# Editing an antibody Fv against N-acetyl-gamma-glutamyl-phosphate reductase

Target, from Gammaproteobacteria (possibly one domain of the enzyme; residues unprefixed): MLNTLIVGASGYAGAELVTYVNRHPDMTITALTVSAQSNDAGKLISDLHPQLKGIVDLPLQPMSDISEFSGGVDVVFLRHRA

Starting Fv (heavy chain H: and light chain L:, each numbered sequentially): VH: QVQLVQSGAEVKKPGSSVKVSCKASGGKISNYAISWVRQAPGQGLEWMGWIFPFFGKLNYAQKFQGRVIITADESSNTAYMELNSLKSEDTAVYYCAKILVYIKSPDEDIPFLLMKIWGQGTMVTVSS VL: DIVLTQTPLSLPVSLGDQASISCRSSQSVVNSYGITILHWYLQKPGQSPKLLIYKVSNRASGVPDRFSGSGSGTDFTLKISRVEAEDLGVYFCSQTLRPDSITFGAGTKLELK

The two are predicted to dock like this:
């Protein structure tokens, strides 16, 4: 099982990636993160993207530093903007 | 917790080959991006290549292209680095390291790599 | 390949000193996302290298706050505010801008006077 962290997960591109990883038989989501200053911190991804309700109801966790979440992670999917 | 345990020290003659092993525990080797780095005595670090079997990715440093073969074997949970046509300047400690991989999507090139978990190293001595 | 030039190559210190290590890249190490892909590793005597700082200034897990990284453009600096005995070893900067071309600086040996 490939352990994945999805950073910057709140937007439409993040939701697509969440769907992809959730459907993949060999991948699992360890956490979904947003910047510590995001207005979406603490919301469920499924509250922002209703098509995910009952499918992926994971919280968008505030993150200041990736080391807070990267233990046991094999891949980080980065939805970062310049 | 993930650990990488490497094979023992080797003494080789010039012109021969060496195959260093890197056995994973705490997870499946096919799920790891594994990098190989060497260090000649009293010298710095030199990247050789990396493999990520899950996405079918393999990269070699240009210096080692044609002499290095990096593989992973799921049945033994072991990655291998084979260096051919050995010379005295290939005398070094060879390290494997698990990489935390950062990508935009599964189909894109990997934008940057962090070598977080290192094996203990394998001394390879090439002497005539 | 991107060449990383570290200075000094040897840095003799007394315990409690401040230490400063420079890394200069031959070209920009900023990727298309605007992230500066410059990292620092510490290799203590007789040990494998360990990740110390990533993306210029972010401390890896378990790294004390006496370590700080800074820099921009092509000039980067690692500082140790008060050197302790466990900080002795060789410090390497590294860039991973391209997945097919990873390079390291030559190393800076932090050692007792």
């Amino acid at each position: 099982m490939l352990n994945t962290l999805i950073v910057g997960a709140s937007g439409y591109a993040g939701a697509e990636l969440v769907t992809y990883v959730n459907r993949h038989p060999d991948m699992t989501i360890t956490a979904l993160t947003v910047s510590a200053q995001s207005n979406d911190a603490g919301k469920l991804i499924s509250d922002l993207h209703p098509q995910l309700k009952g499918i992926v109801d994971l919280p968008l966790q505030p993150m200041s530093d990736i080391s807070e979440f990267s233990g046991g992670v094999d891949v980080v999917f980065l939805r970062h903007r310049a | 917790q993930v650990q990488l345990v490497q094979s023992g020290a080797e003494v080789k003659k010039p012109g021969s080959s060496v195959k260093v092993s890197c056995k994973a525990s705490g997870g499946k080797i096919s799920n790891y991006a594994i990098s190989w780095v060497r260090q000649a005595p009293g010298q710095g670090l030199e990247w050789m290549g990396w493999i990520f079997p899950f996405f079918g990715k393999l990269n070699y440093a240009q210096k080692f292209q044609g002499r290095v073969i990096i593989t992973a074997d799921e049945s033994s949970n072991t990655a291998y680095m084979e260096l051919n046509s050995l010379k005295s300047e290939d005398t070094a400690v060879y390290y494997c390291a698990k990489i935390l991989v950062y990508i935009k999507s599964p189909d894109e090139d990997i934008p940057f790599l962090l070598m977080k978990i290192w094996g203990q190293g394998t001394m390879v001595t090439v002497s005539s | 390949d991107i060449v990383l030039t570290q200075t000094p190559l040897s840095l003799p210190v007394s315990l409690g000193d401040q230490a400063s290590i420079s890394c200069r890249s031959s070209q920009s190490v900023v990727n298309s996302y605007g992230i500066t892909i410059l990292h620092w590793y510490l290799q203590k005597p007789g040990q494998s290298p360990k990740l110390l700082i990533y993306k210029v200034s972010n401390r890896a897990s378990g790294v004390p706050d006496r370590f700080s990284g800074s820099g921009s453009g092509t000039d980067f600096t690692l500082k140790i505010s008060r050197v302790e005995a466990e900080d002795l070893g060789v410090y390497f900067c590294s860039q991973t801008l391209r997945p097919d071309s990873i390079t390291f600086g030559a190393g800076t040996k932090l050692e007792l006077k």

All structures and binding effects here are computed predictions, not measurements.

## Trial 1: H:Y32

The starting design is the first reference. In CDR-H1, H:Y32 only grazes the target's D74. What does Y to F at position H:32 do?

Result: Predicted binding is unchanged, and the edit is not kept. H:F32 grazes D74 too, while elsewhere L:Y54 gains contact with S67. The tyrosine hydroxyl appears to contribute little.

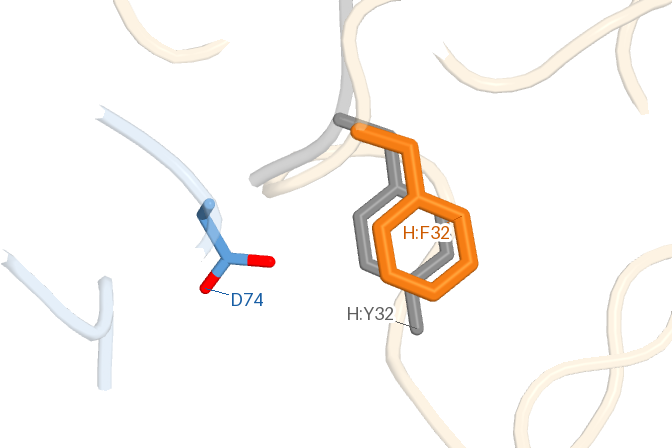
Y to F at position H:32 beside D74, with the old side chain gray, the new one orange and target residues blue. Throughout, dashed lines are the polar contacts of just the one model drawn; the text goes by what most predictions agree on, which may be fewer bonds.

## Trial 2: H:I103

In CDR-H3, H:I103 lies against V75 and F77 and forms backbone hydrogen bonds with V76 and L78. How does I to S at position H:103 fare?

Result: Predicted binding stays about level, so the reference stands. Serine gives up V75 but retains F77 and the hydrogen bonds. Backbone pairing with the target's strand probably matters more here than side-chain bulk.

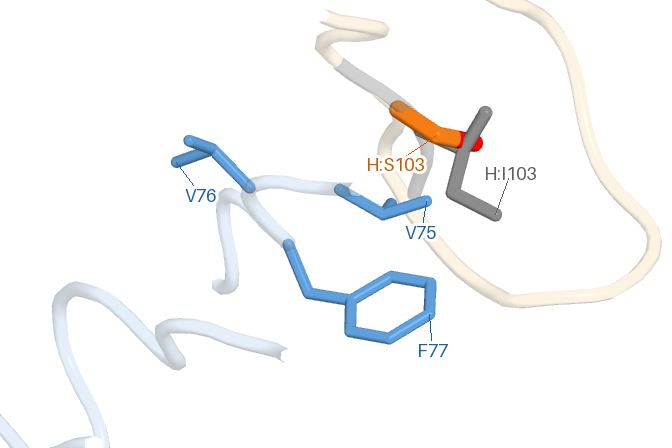
I to S at position H:103, with V75, V76 and F77.

## Trial 3: H:Y32 and H:Y102

H:Y32 brushes D74, and H:Y102 in CDR-H3 rests on I66 and V76. What follows from Y to E at position H:32 together with Y to D at position H:102?

Result: The variant is expected to be a weaker binder and is dropped. Its placement on the target is uncertain. Acids may be unwelcome near D74 or on a hydrophobic patch, but neither edit can be blamed individually.

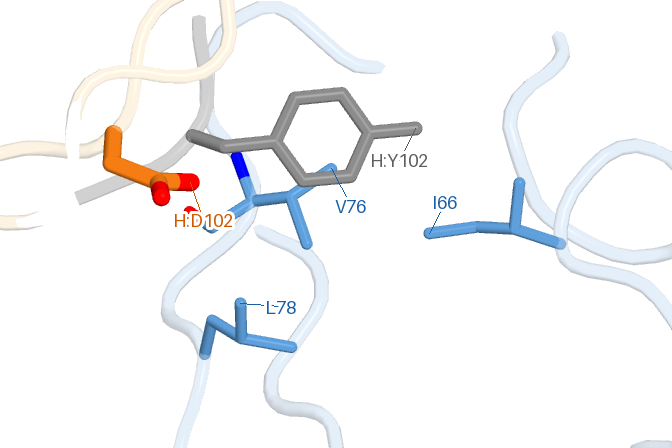
Y to D at position H:102, overlaid on the reference pose with I66, V76 and L78.

## Trial 4: H:F55

H:F55 in CDR-H2 contacts the target's L2 and M27. What is the effect of F to Y at position H:55?

Result: Predicted binding is essentially unchanged, and phenylalanine stays. H:Y55 still meets L2 but no longer M27. The retained aromatic ring seems sufficient, with no evident benefit from the hydroxyl.

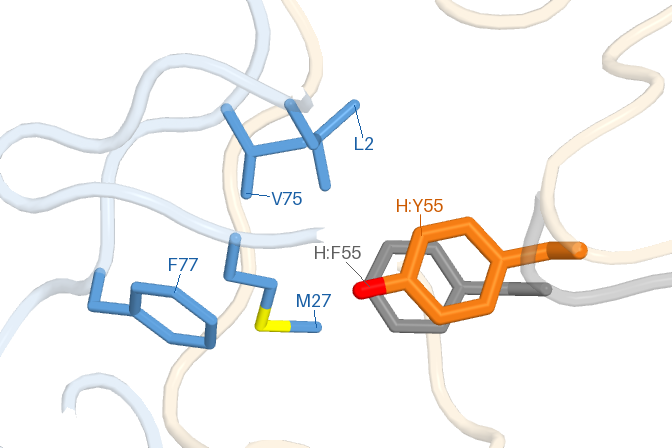
F to Y at position H:55, with target residues L2, M27, V75 and F77.

## Trial 5: H:F54

The neighboring H:F54 sits against the target's L2, H24, D26 and M27. What happens with F to I at position H:54?

Result: The variant is expected to bind about as well and is not adopted. Isoleucine keeps all but D26. H:N31 shifts from M1 and L2 to D26, H:K28 forms a salt bridge with D26, and H:F55 reaches Y20. A branched hydrophobe apparently suffices, perhaps because its neighbors compensate.

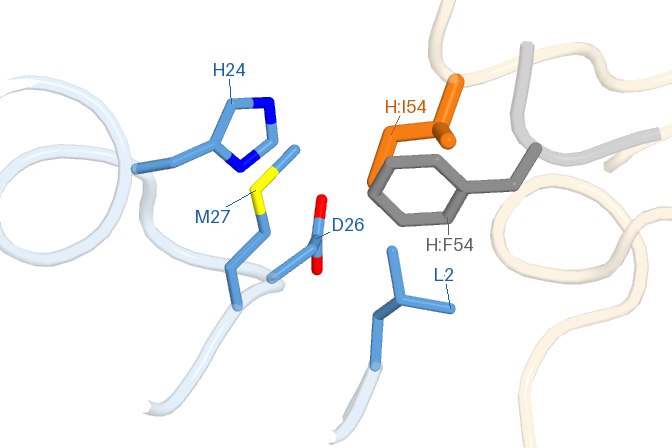
F to I at position H:54, with target residues L2, H24, D26 and M27.

## Trial 6: H:F55

The reference still has H:F55 against the target's L2 and M27. How does F to V at position H:55 compare?

Result: Predicted binding is reduced, and the edit is discarded. No reliable pose emerges. Since tyrosine is tolerated, valine may simply be too short to cover this hydrophobic surface.

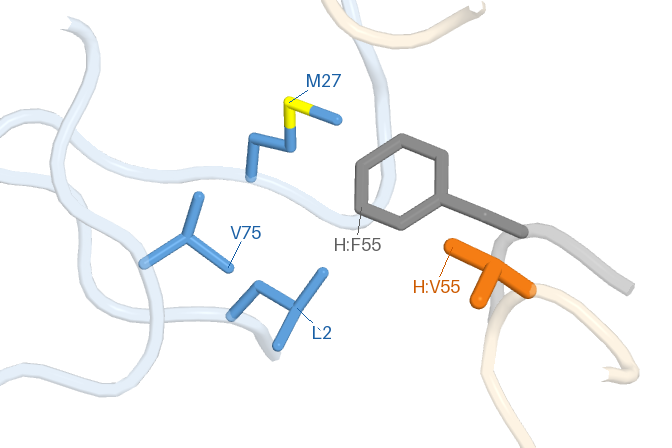
F to V at position H:55, with target residues L2, M27 and V75.

## Trial 7: H:L100 and H:Y102

In CDR-H3, H:L100 touches V73, D74 and V76, while H:Y102 touches I66 and V76. What comes of L to V at position H:100 plus Y to K at position H:102?

Result: A weaker binder is expected, so the reference holds. The new contacts cannot be assigned with confidence. Shortening one side chain and charging the other could each disturb packing around V76, and this trial cannot separate them.

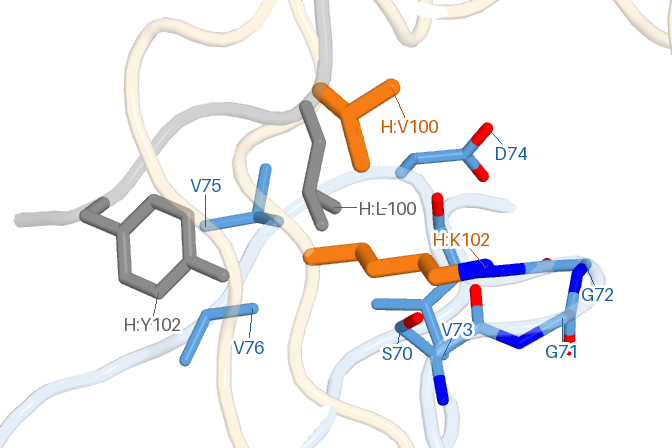
L to V at position H:100 and Y to K at position H:102, overlaid on the reference pose beside S70 through V76.

## Trial 8: H:S105 and H:P111

Further along CDR-H3, H:S105 skims F77, and H:P111 has no lasting target contact. What do S to F at position H:105 and P to A at position H:111 do together?

Result: Predicted binding is greatly improved, and this variant becomes the reference. H:F105 lies against E16, L17 and Y20 and forms backbone hydrogen bonds with L78 and H80. H:A111 just reaches L78.

Nearby, H:Y102 trades I66 for a hydrogen bond to E68, H:E108 hydrogen-bonds to Y20, and H:L114 meets F69. H:K104 loses its bond to R79, and H:P106 leaves Y20. The loop appears to settle differently, but the credit cannot be divided between the edits.

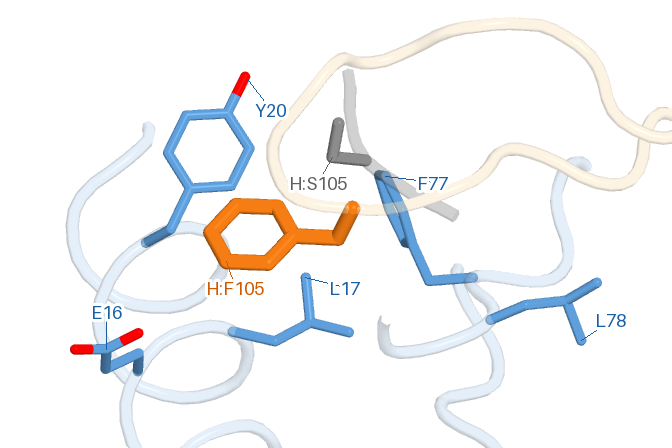
S to F at position H:105, with E16, L17, Y20, F77 and L78.

## Trial 9: H:Y102

H:Y102 now hydrogen-bonds to E68 and rests against E68, V76 and L78. What does Y to V at position H:102 change?

Result: Predicted binding holds steady, and tyrosine is retained. Valine keeps V76 and L78 but loses E68. Elsewhere, some contacts with F69 and L78 give way to others with V73, D74 and H80. Nonpolar contact with the strand may count for more than the hydrogen bond.

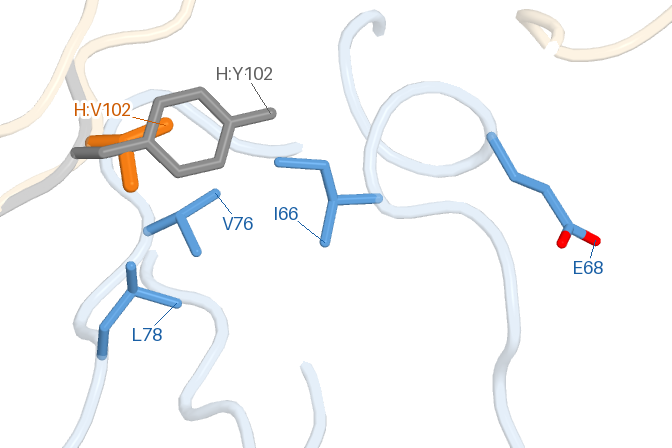
Y to V at position H:102, with I66, E68, V76 and L78.

## Trial 10: H:L100

H:L100 nestles among E68, F69, V73 and V76. How does the design respond to L to N at position H:100?

Result: It is expected to be a weaker binder, and leucine stays. Asparagine touches only F69, which L:L51 no longer reaches. Although similar in size to leucine, a polar amide probably suits this largely nonpolar site poorly.

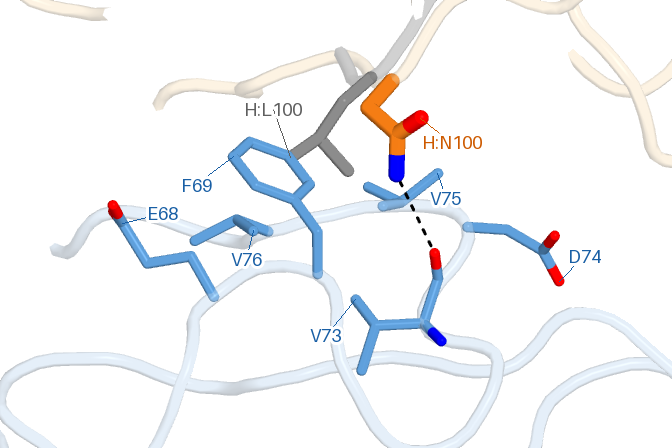
L to N at position H:100, with E68, F69 and V73 through V76.

## Trial 11: H:F105

H:F105 contacts E16, L17 and Y20, and its backbone bonds to L78 and H80. What is the outcome of F to A at position H:105?

Result: Predicted binding is about unchanged, so the reference remains. Alanine only brushes F77 and R79. H:P106 moves onto Y20 and F77, and H:K104 regains R79, while H:I103, H:E108 and L:Y33 lose contacts.

The aromatic ring therefore looks dispensable. The gain in trial 8 may owe more to removing the serine or to the edit at H:111.

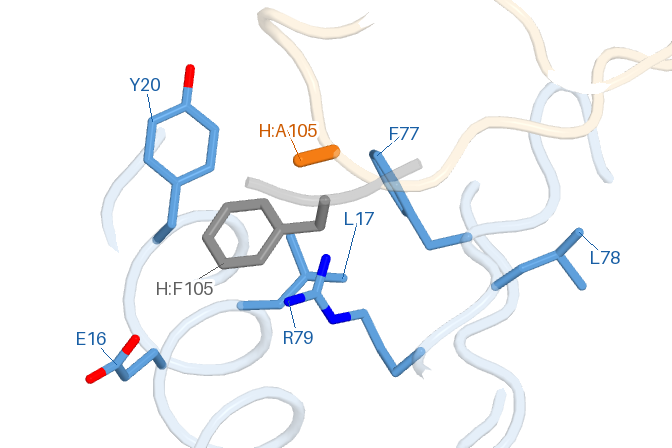
F to A at position H:105, with E16, L17, Y20, F77, L78 and R79.

## Trial 12: H:K98 and H:Y102

At the base of CDR-H3, H:K98 forms a salt bridge with D74, while H:Y102 engages E68, V76 and L78. What about K to L at position H:98 with Y to M at position H:102?

Result: Predicted binding is sharply reduced, and both edits are dropped. The pose becomes uncertain. Leucine cannot make the salt bridge, a plausible cause given that H:102 tolerates valine, but methionine may also contribute.

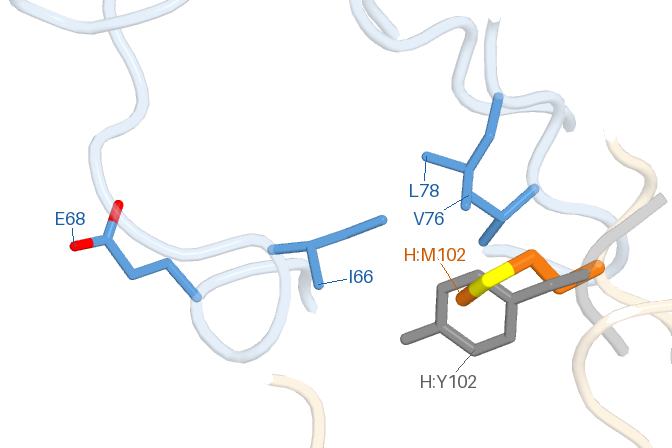
Y to M at position H:102, with I66, E68, V76 and L78.

## Trial 13: H:I99

H:I99 in CDR-H3 makes only glancing contact with D74. What does I to A at position H:99 do?

Result: The variant is expected to be a stronger binder and becomes the reference. Alanine has no persistent target contact. L:A60 gains F69, and H:F52 loses the target's L2. These contacts do not explain the gain, though a smaller side chain might let the loop seat better.

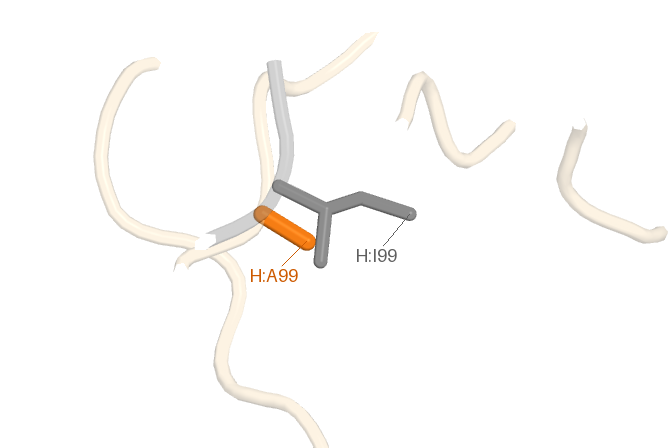
I to A at position H:99, with no target residue close enough to draw.

## Trial 14: H:V101

H:V101 in CDR-H3 pairs with V76 through a backbone hydrogen bond. How does V to H at position H:101 fare?

Result: A much weaker binder is expected, and valine stays. The variant has no dependable pose. Valine favors an extended backbone, so the bulkier, more polar histidine may disrupt the strand pairing or crowd the loop.

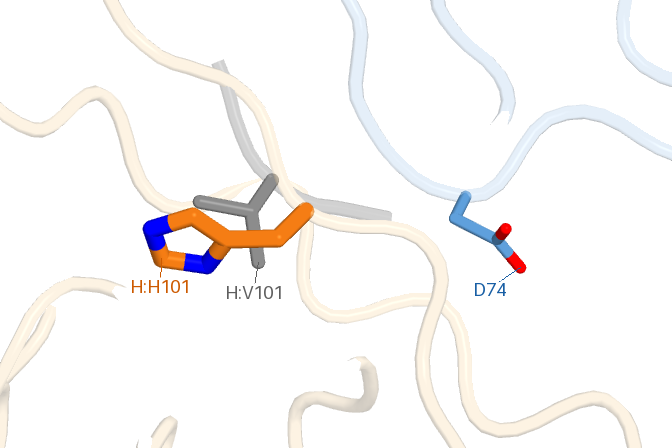
V to H at position H:101, near D74.

## Trial 15: H:Y102

H:Y102 still contacts V76 and L78 and hydrogen-bonds to E68. What follows from Y to N at position H:102?

Result: Predicted binding is reduced, so the edit is set aside. Asparagine keeps V76 and L78 but loses E68, and L:A60 leaves F69. Valine also loses E68, without penalty in the earlier reference, so the likelier problem is a polar amide on a hydrophobic surface.

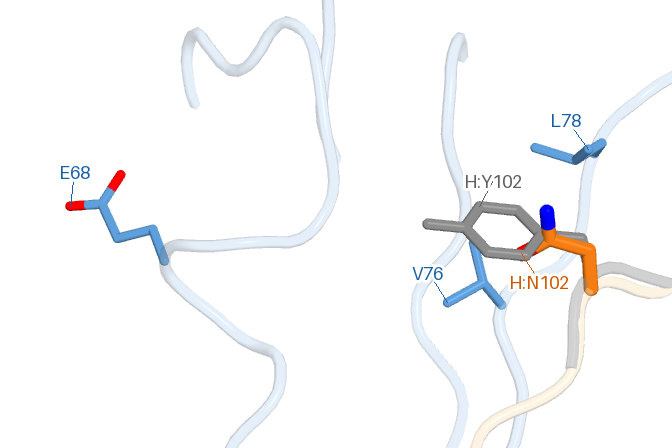
Y to N at position H:102, with E68, V76 and L78.

## Trial 16: H:F105

In the current reference, H:F105 lies against L17 and Y20, with a backbone hydrogen bond to L78. What is the effect of F to P at position H:105?

Result: Predicted binding is improved, making this the new reference. Proline gives up Y20 and the hydrogen bond but fits against L17, F77, L78 and H80. H:F52 recovers the target's L2, while H:L114 leaves F69. Since alanine brings no gain, proline's compact ring and constrained backbone probably help more than small size alone.

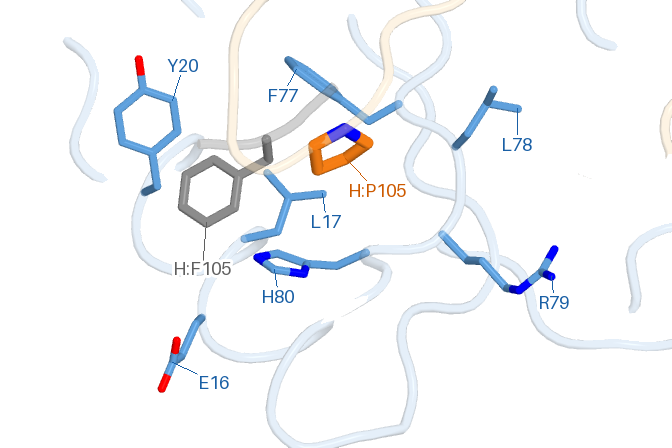
F to P at position H:105, with E16, L17, Y20 and F77 through H80.

## Trial 17: H:P106

The adjacent H:P106 rests on the target's H80. What does P to Q at position H:106 do?

Result: Predicted binding is effectively unchanged, and proline stays. Glutamine keeps H80 and adds a hydrogen bond to the backbone of R81. However, H:F54 loses H24, H:P105 loses F77 and L:I35 loses L78, which may offset the new bond.

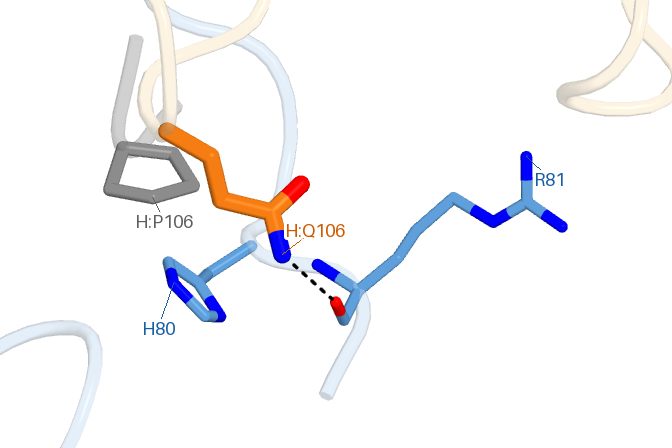
P to Q at position H:106, with H80 and R81.

## The best design and what the target favors

The best design, from trial 16, carries H:A99, H:P105 and H:A111. It has a confidently modelled interface and is expected to be a much stronger binder than the start.

Final sequence: VH: QVQLVQSGAEVKKPGSSVKVSCKASGGKISNYAISWVRQAPGQGLEWMGWIFPFFGKLNYAQKFQGRVIITADESSNTAYMELNSLKSEDTAVYYCAKALVYIKPPDEDIAFLLMKIWGQGTMVTVSS VL: DIVLTQTPLSLPVSLGDQASISCRSSQSVVNSYGITILHWYLQKPGQSPKLLIYKVSNRASGVPDRFSGSGSGTDFTLKISRVEAEDLGVYFCSQTLRPDSITFGAGTKLELK

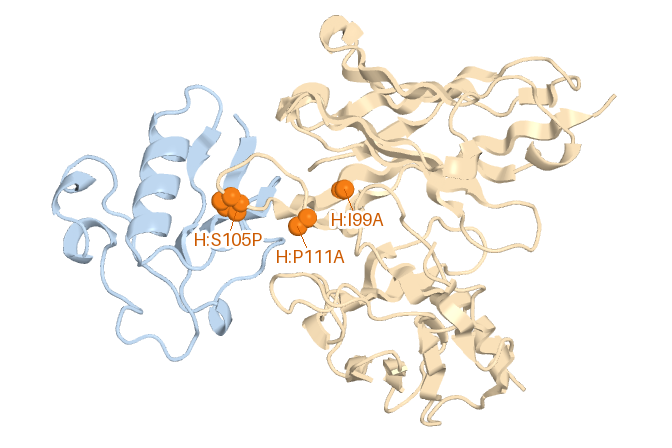
The final complex, with the target pale blue, the binder pale orange and side chains that differ from the start as orange spheres.

The predictions favor a CDR-H3 that pairs with the target's backbone from D74 to L78, through H:V101 and H:I103. Around this pairing they favor leucine at H:100, tyrosine or valine at H:102, and H:K98 opposite D74, although that lysine is never tested alone. Alanine at H:99 and proline at H:105 each improve predicted binding, whereas the separate contribution of H:A111 is unknown.

On one flank, CDR-H2 covers the target's L2 and M27, favoring an aromatic ring at H:55 and a hydrophobe at H:54. On the other, L:L51, L:Y54, L:K55, L:A60 and L:S61 surround E68 and F69, while L:Y33 and L:I35 cover L78. No trial edits these light-chain positions.

Positions H:32, H:103 and H:106 tolerate the single edits tried. The predictions argue against asparagine at H:100 or H:102, histidine at H:101 and valine at H:55. Charged residues at H:102 and loss of the D74 salt bridge also look unfavorable, though that evidence comes only from paired edits.